# Side-chain changes in a minibinder against a bacterial YdhG-like domain-containing protein

The target was a bacterial YdhG-like domain-containing protein.

Target sequence: MQSKATTVDQYLASLPEDRRAALSAVRAVILKNLDGNYEEGMQYGMIGYYVPHSVFPAGYHVDPKQPLPFASLASQKNHMAVYLMCVYGQSEQEQWFREAWAKTGKKLDMGKSCVRFKKLEDVALDVIGEAIRRTPAKKYIAHYTSAIRSPEKKKAPGAAKSKPAAKSKPAAKSKPAAKSKPAAKKRV

Starting binder sequence: QGKSPDYLFLFLLEVMLDIVKNTEVEEAEAVLRYFEDLMRKGGVEDYSKVKSMHKEAVSIVRRKQQ

Backbone model:
């Protein structure tokens, strides 16, 4: 069924019950872990997750009318798919993702850009959720802008310009009003 | 060969190729048109990996049209 839906709820309502239930469960995990600066909406007949122009006005540099894409979720003809920018081509994140999935005992059917599944029980939902949670919008934007500004390795291989490691000097401690989630504390 | 595509650009083309493989002909045609529009806007039409993905997408759409 070719989707002409203009809202995510309309898209899900158009699916057979088994596909709708499975995608709704994955959607719930994504939304639970999705930073508030991302937005959900329809893109190319799929459920899309992106940084809206209100947050990143430049949009996607090759097609600025499109907001910066981050992830997608879809029902395809023969399977369902999650497309995850946060793990694609970033070798440390991809390696973590594959290892975390393997620890669940579930088989991973992962293409170059997607995780494919036929049934919800095949999906390591917590691994998807953690991949999403690890990538808040500000971090993603910074990574994206750095990547499109760096030419192909001509001469500067990743050079740390000098900020060796002192960066996480928890400045301050935490901000005054709880907003700053100091590190939440967390750290390290 | 033309300008090298950035990493996010290649990811989006791989997503579109995957959609083309796995959907009905009408949607596959629409996605292929957008794929081609991105190739042109990105100035990467002559980069070998992009040409290879495009050739594959065109071939798949043509088979679905039969």
């Amino acid at each position: 069924m070719q989707s002409k839906a203009t809202t995510v709820d309309q898209y899900l309502a158009s699916l057979p019950e088994d596909r709708r239930a499975a995608l709704s469960a994955v959607r719930a995990v994504i939304l639970k872990n999705l930073d508030g600066n991302y937005e959900e909406g329809m893109q190319y007949g799929m459920i899309g997750y992106y940084v809206p122009h209100s947050v990143f006005p430049a949009g996607y540099h090759v097609d600025p009318k499109q907001p910066l894409p981050f992830a997608s979720l879809a029902s395809q003809k023969n399977h369902m798919a999650v497309y995850l920018m946060c793990v694609y081509g970033q070798s440390e994140q991809e390696q973590w993702f594959r290892e975390a999935w393997a620890k669940t005992g579930k088989k991973l059917d992962m293409g170059k850009s997607c995780v494919r599944f036929k049934k919800l029980e095949d999906v390591a939902l917590d691994v998807i959720g953690e991949a999403i949670r690890r990538t808040p919008a500000k971090k993603y934007i910074a990574h994206y802008t750095s990547a499109i500004r760096s030419p192909e390795k001509k001469k500067a291989p990743g050079a740390a310009k000098s900020k060796p490691a002192a960066k996480s000097k928890p400045a301050a401690k935490s901000k005054p009003a709880a907003k700053s989630k100091p590190a939440a504390k967390k750290r390290v | 060969q033309g300008k090298s595509p950035d990493y996010l650009f290649l990811f989006l083309l791989e997503v579109m190729l995957d959609i083309v493989k796995n959907t009905e002909v009408e949607e596959a045609e629409a996605v292929l048109r957008y794929f081609e529009d991105l190739m042109r806007k990105g100035g990467v039409e002559d980069y070998s990996k992009v040409k290879s993905m495009h050739k594959e997408a065109v071939s798949i759409v043509r088979r679905k049209q039969q």

All structures and effects on binding were computed rather than measured.

## Trial 1: F11W

F11W seemed to help predicted binding. In the binder's first helix, phenylalanine had rested against target Y83, L84, M85, Y88 and S113. Tryptophan kept these partners and added a hydrogen bond to the S113 backbone, while binder Y7 traded target Y88 for A147. The larger ring may have filled the site better, and the change was carried forward.

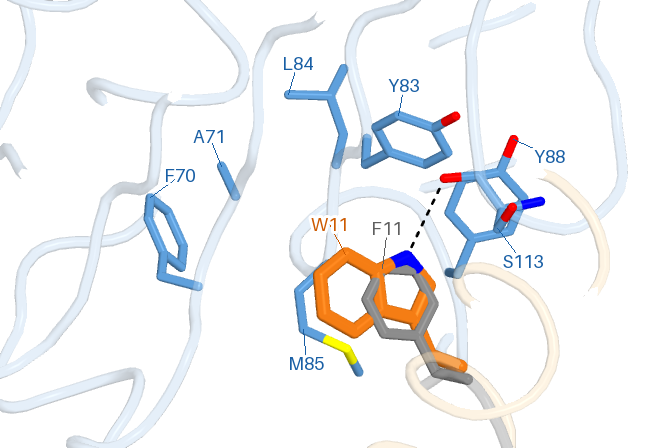
F11W is shown with the old side chain in gray, the new in orange, and target residues including Y83, M85 and S113 in blue. The close-ups each come from a single predicted structure, whose polar contacts are dashed; the text follows the consensus of the predictions, so the two can differ.

## Trial 2: V31A

V31A was a gain for modelled binding and joined the baseline. This valine in the binder's second helix had only grazed target Q2, and alanine made no lasting contact. Binder Y7 regained target Y88, while binder W11 lost its hydrogen bond to target S113. These contacts did not clearly explain the gain.

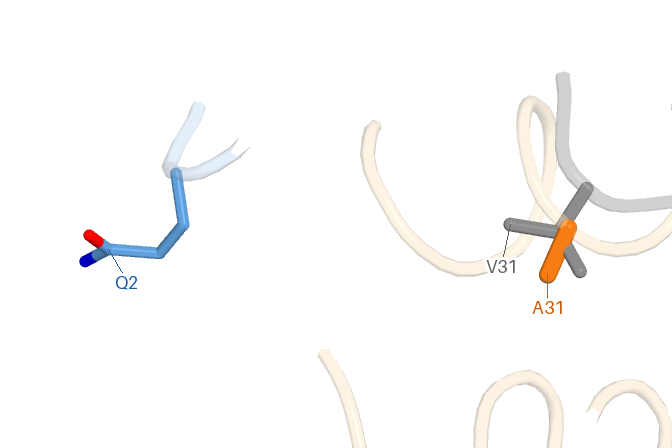
V31A is shown with target Q2.

## Trial 3: Y34M

Y34M was expected to lower affinity and was set aside. From the binder's second helix, tyrosine had leaned on target Y44 and hydrogen-bonded to target D63. Methionine retained the Y44 contact but had no hydroxyl to offer the carboxylate, which may explain the loss.

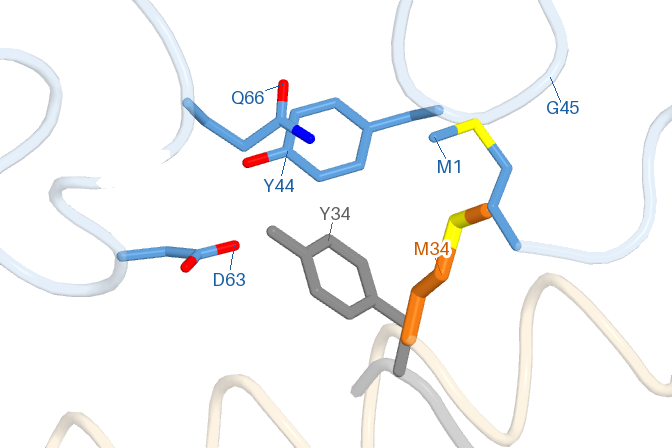
Y34M is shown with target Y44, G45 and D63.

## Trial 4: W11F

Between W11F and the baseline, the predicted advantage lay with the baseline, so tryptophan stayed. Phenylalanine kept most of the same partners but missed target P69, which tryptophan reached in this background. The reversal agreed with the first trial, again suggesting that a plain phenyl ring underfilled the site.

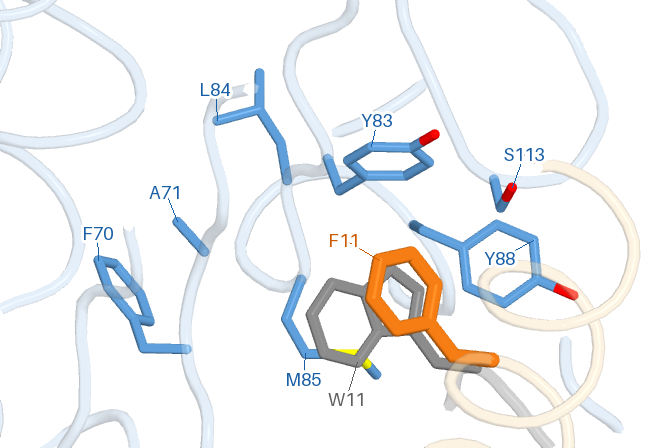
W11F is shown with target Y83, L84, M85, Y88 and S113.

## Trial 5: D6M

Introducing D6M sharply lowered computed affinity, and the change was dropped. In the loop before the binder's first helix, aspartate had hydrogen-bonded to target H61 and touched target I148. Methionine found no stable partner, and the binder shifted: its P5 met target A147 and I148, while its Y7 left target H143 and A147. The short carboxylate had probably helped hold this end of the helix in position.

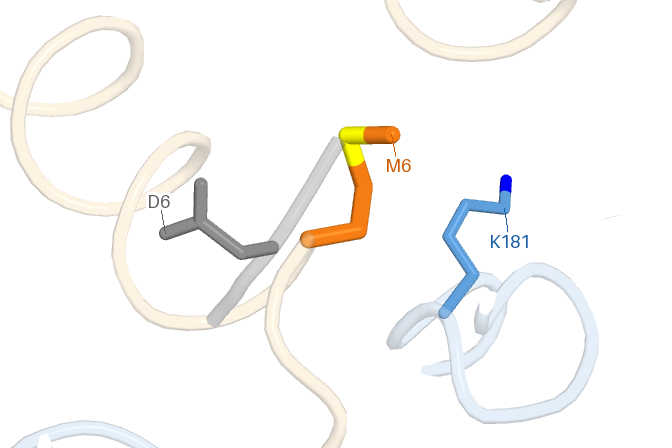
D6M is shown with target K181, with the old binder superimposed on the new pose.

## Trial 6: I19T

I19T seemed not to matter for predicted binding, and the baseline stood. Both side chains reached target M46 from the binder's first helix. Binder V15 also gained M46, and binder W11 recovered its hydrogen bond to target S113, without net benefit. A smaller, partly polar residue was apparently tolerated here.

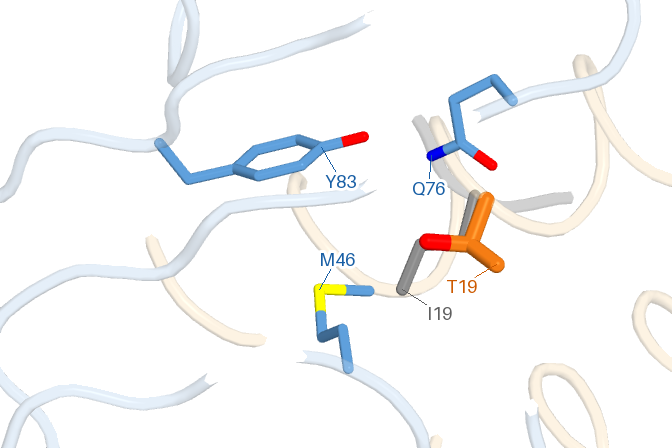
I19T is shown with target M46, Q76 and Y83.

## Trial 7: N22Q

N22Q was a loss for modelled binding and was not kept. At the end of the binder's first helix, both amides lay against target Q76 and H79, and the main-chain hydrogen bond to target K77 persisted. Binder E24 lost contact with K77, although new interactions included a salt bridge from binder E26 to target K4. The extra methylene may have fitted poorly, but the contacts gave no clear cause.

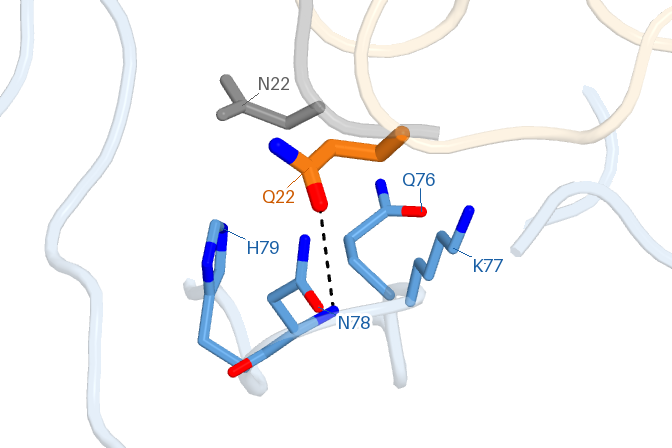
N22Q is shown with target Q76, K77, N78 and H79.

## Trial 8: W11M

W11M was expected to lower affinity greatly, so tryptophan was retained. Methionine held on to target M85 and Y88 but lost P69, Y83, L84 and S113. The binder moved, and its Y7 came away from target M85 and Y88. Hydrophobicity alone appeared insufficient, probably because a slender, flexible chain could not replace a broad aromatic face.

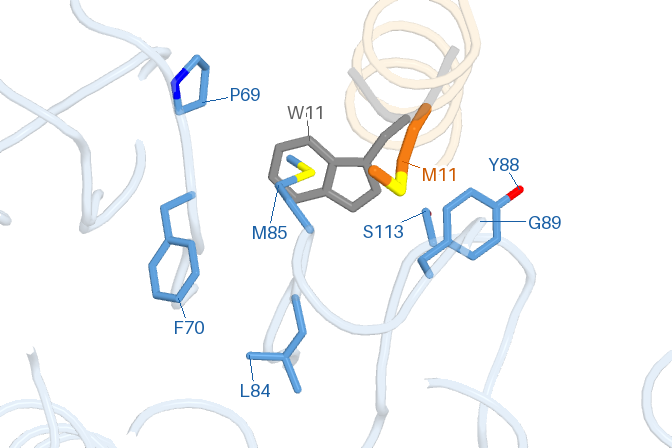
W11M is shown with target P69, L84, M85, Y88 and S113.

## Trial 9: I19V

I19V had the predicted advantage over the baseline and was carried forward. Valine preserved the contact with target M46, while binder E14 lost its contact with target K112, so the contacts alone did not account for the gain. Since similarly sized threonine had only tied with isoleucine, the position may favor a side chain that is both compact and nonpolar.

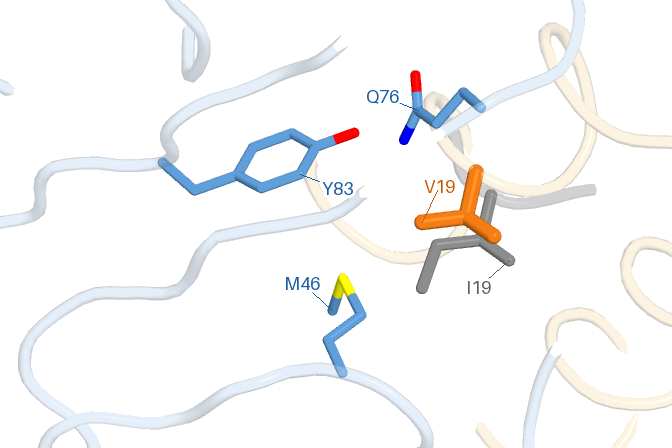
I19V is shown with target M46, Q76 and Y83.

## Trial 10: F9L

Introducing F9L raised computed affinity, and the variant became the baseline. Near the start of the binder's first helix, leucine rested on target V62 as phenylalanine had. Binder L12 gained target P69, and binder E14 formed a hydrogen bond to target Y88, although binder Y7 lost one to target H143. The smaller hydrophobic residue may have let the helix settle more favorably.

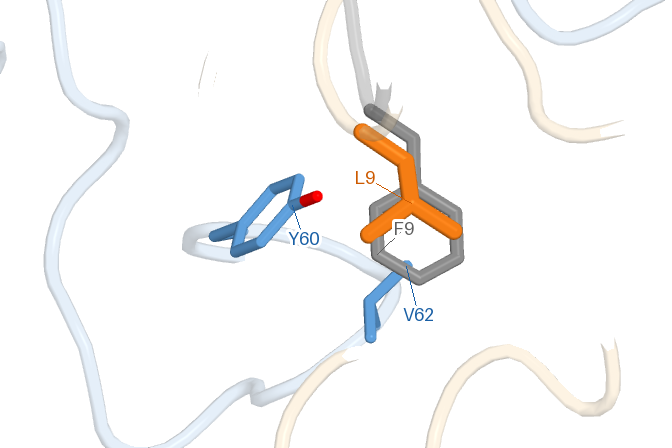
F9L is shown with target Y60 and V62.

## Trial 11: W11Y

W11Y seemed to make little difference to predicted binding, and tryptophan remained. Tyrosine kept the contacts with target Y83, L84, M85 and Y88, added S113, and hydrogen-bonded to the backbone of Y83 and M85. Those bonds may have compensated for its smaller ring, which would explain why it matched tryptophan where phenylalanine had not.

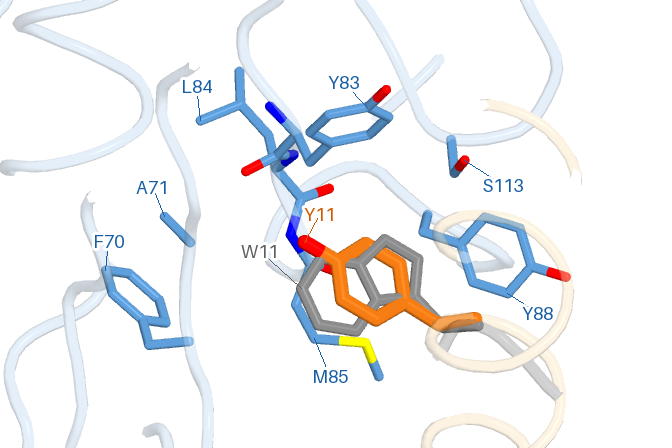
W11Y is shown with target Y83, L84, M85, Y88 and S113.

## Trial 12: N22Q

N22Q, repeated on the baseline now carrying F9L/I19V, was a large loss for modelled binding and was again discarded. Glutamine preserved asparagine's contacts with target Q76, K77 and H79. Elsewhere, binder T23 lost target Q76 and binder E14 lost target Y88, while binder L8 and L9 gained contacts. The longer side chain may have disturbed the seating of the helix despite keeping its own partners.

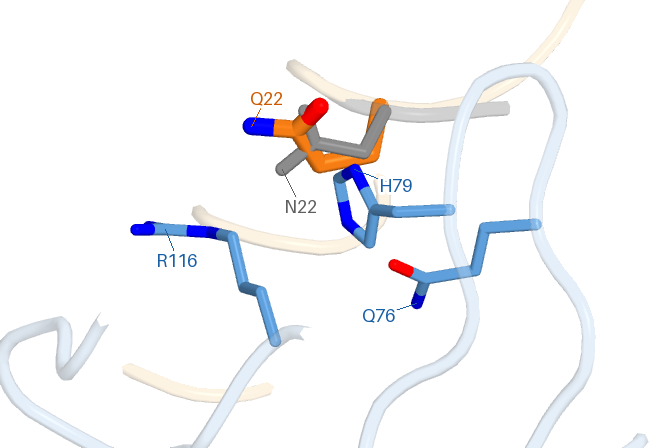
N22Q is shown with target Q76, H79 and R116.

## Trial 13: D18R

D18R was expected to lower affinity and was not adopted. From the binder's first helix, aspartate had lain against target Y83, hydrogen-bonded to it, and formed a salt bridge with target R116. Arginine gave up these interactions, touched target C114 and brought its positive charge close to R116. Replacing attraction with repulsion was the likely cost.

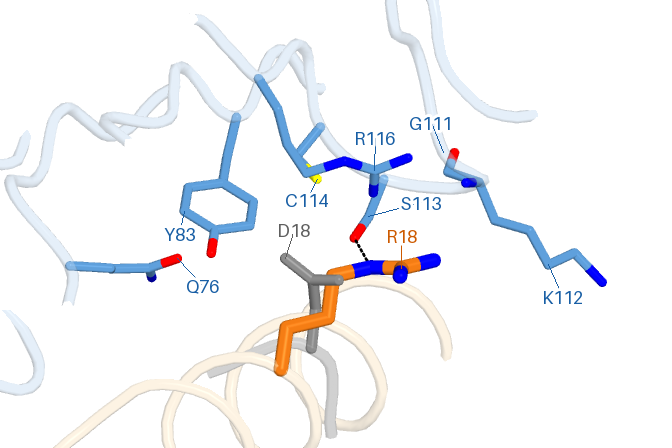
D18R is shown with target Y83, C114 and R116.

## Trial 14: E26D

E26D tied with the baseline in predicted binding, so glutamate stayed. Neither acid engaged the target consistently from this position in the binder's second helix, so shortening the side chain presumably had little to disturb. Binder Y7 lost contact with target K155 at no evident cost.

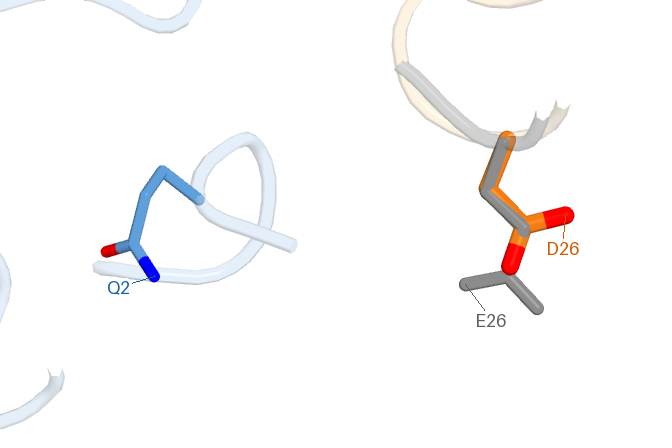
E26D is shown with target Q2.

## Trial 15: Y7D

Introducing Y7D left computed affinity about the same, and the baseline was kept. At the start of the binder's first helix, tyrosine had contacted target M85, Y88 and K155 and hydrogen-bonded to the Y88 backbone. Aspartate merely brushed M85 and Y88. A new hydrogen bond from the binder's L9 backbone to target Y60 and a contact between binder W11 and target A71 may have compensated, or the tyrosine may have contributed little.

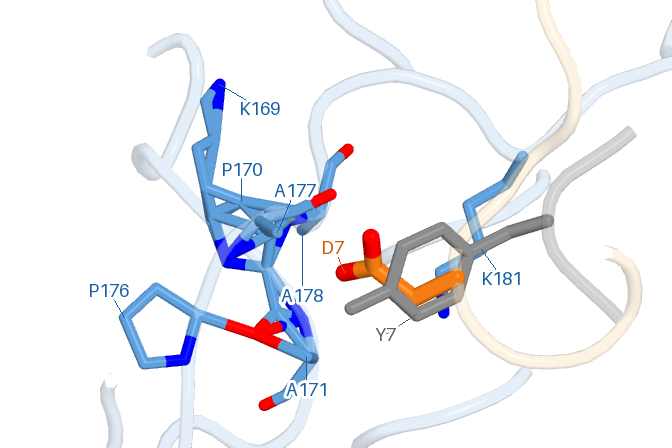
Y7D is shown with target residues including K169, P170, P176 and K181.

## The final design

The best design carried F9L/F11W/I19V/V31A. Its predicted binding was far better than that of the starting design, and its interface was modelled with confidence.

Final binder sequence: QGKSPDYLLLWLLEVMLDVVKNTEVEEAEAALRYFEDLMRKGGVEDYSKVKSMHKEAVSIVRRKQQ

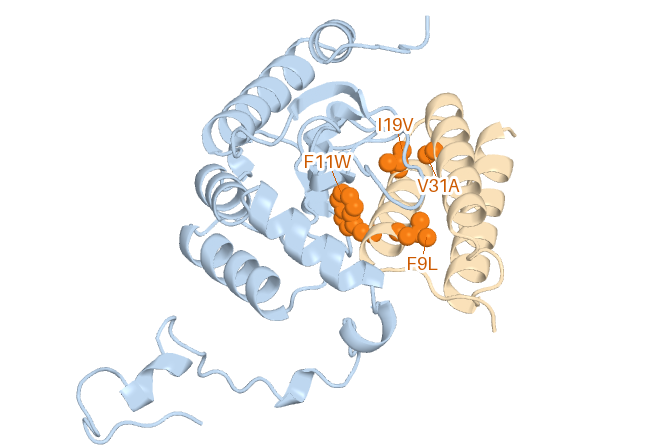
The final complex is shown with the target in pale blue, the binder in pale orange, and the side chains of F9L/F11W/I19V/V31A as orange spheres.

## What the predictions favored

The binder's first helix carried most of the modelled interface. The predictions favored tryptophan at position 11, against target Y83, L84, M85 and Y88, with tyrosine a comparable alternative. They preferred modest aliphatic residues elsewhere on the helix: leucine at 9 against target V62 and valine at 19 against target M46. Binder L8, L12, V15 and M16 also made hydrophobic contacts but were never varied.

Around this surface, the favored polar residues were aspartate at 6 for target H61, aspartate at 18 for target Y83 and R116, and asparagine at 22 beside target Q76 and H79. In the second helix, tyrosine surpassed methionine at 34, next to target Y44, and alanine surpassed valine at 31 for unclear reasons. Binder positions 7 and 26 tolerated aspartate.

The predictions argued most strongly against methionine at 6 or 11 and glutamine at 22. They also disfavored phenylalanine at 11 and arginine at 18, where a positive charge faced target R116.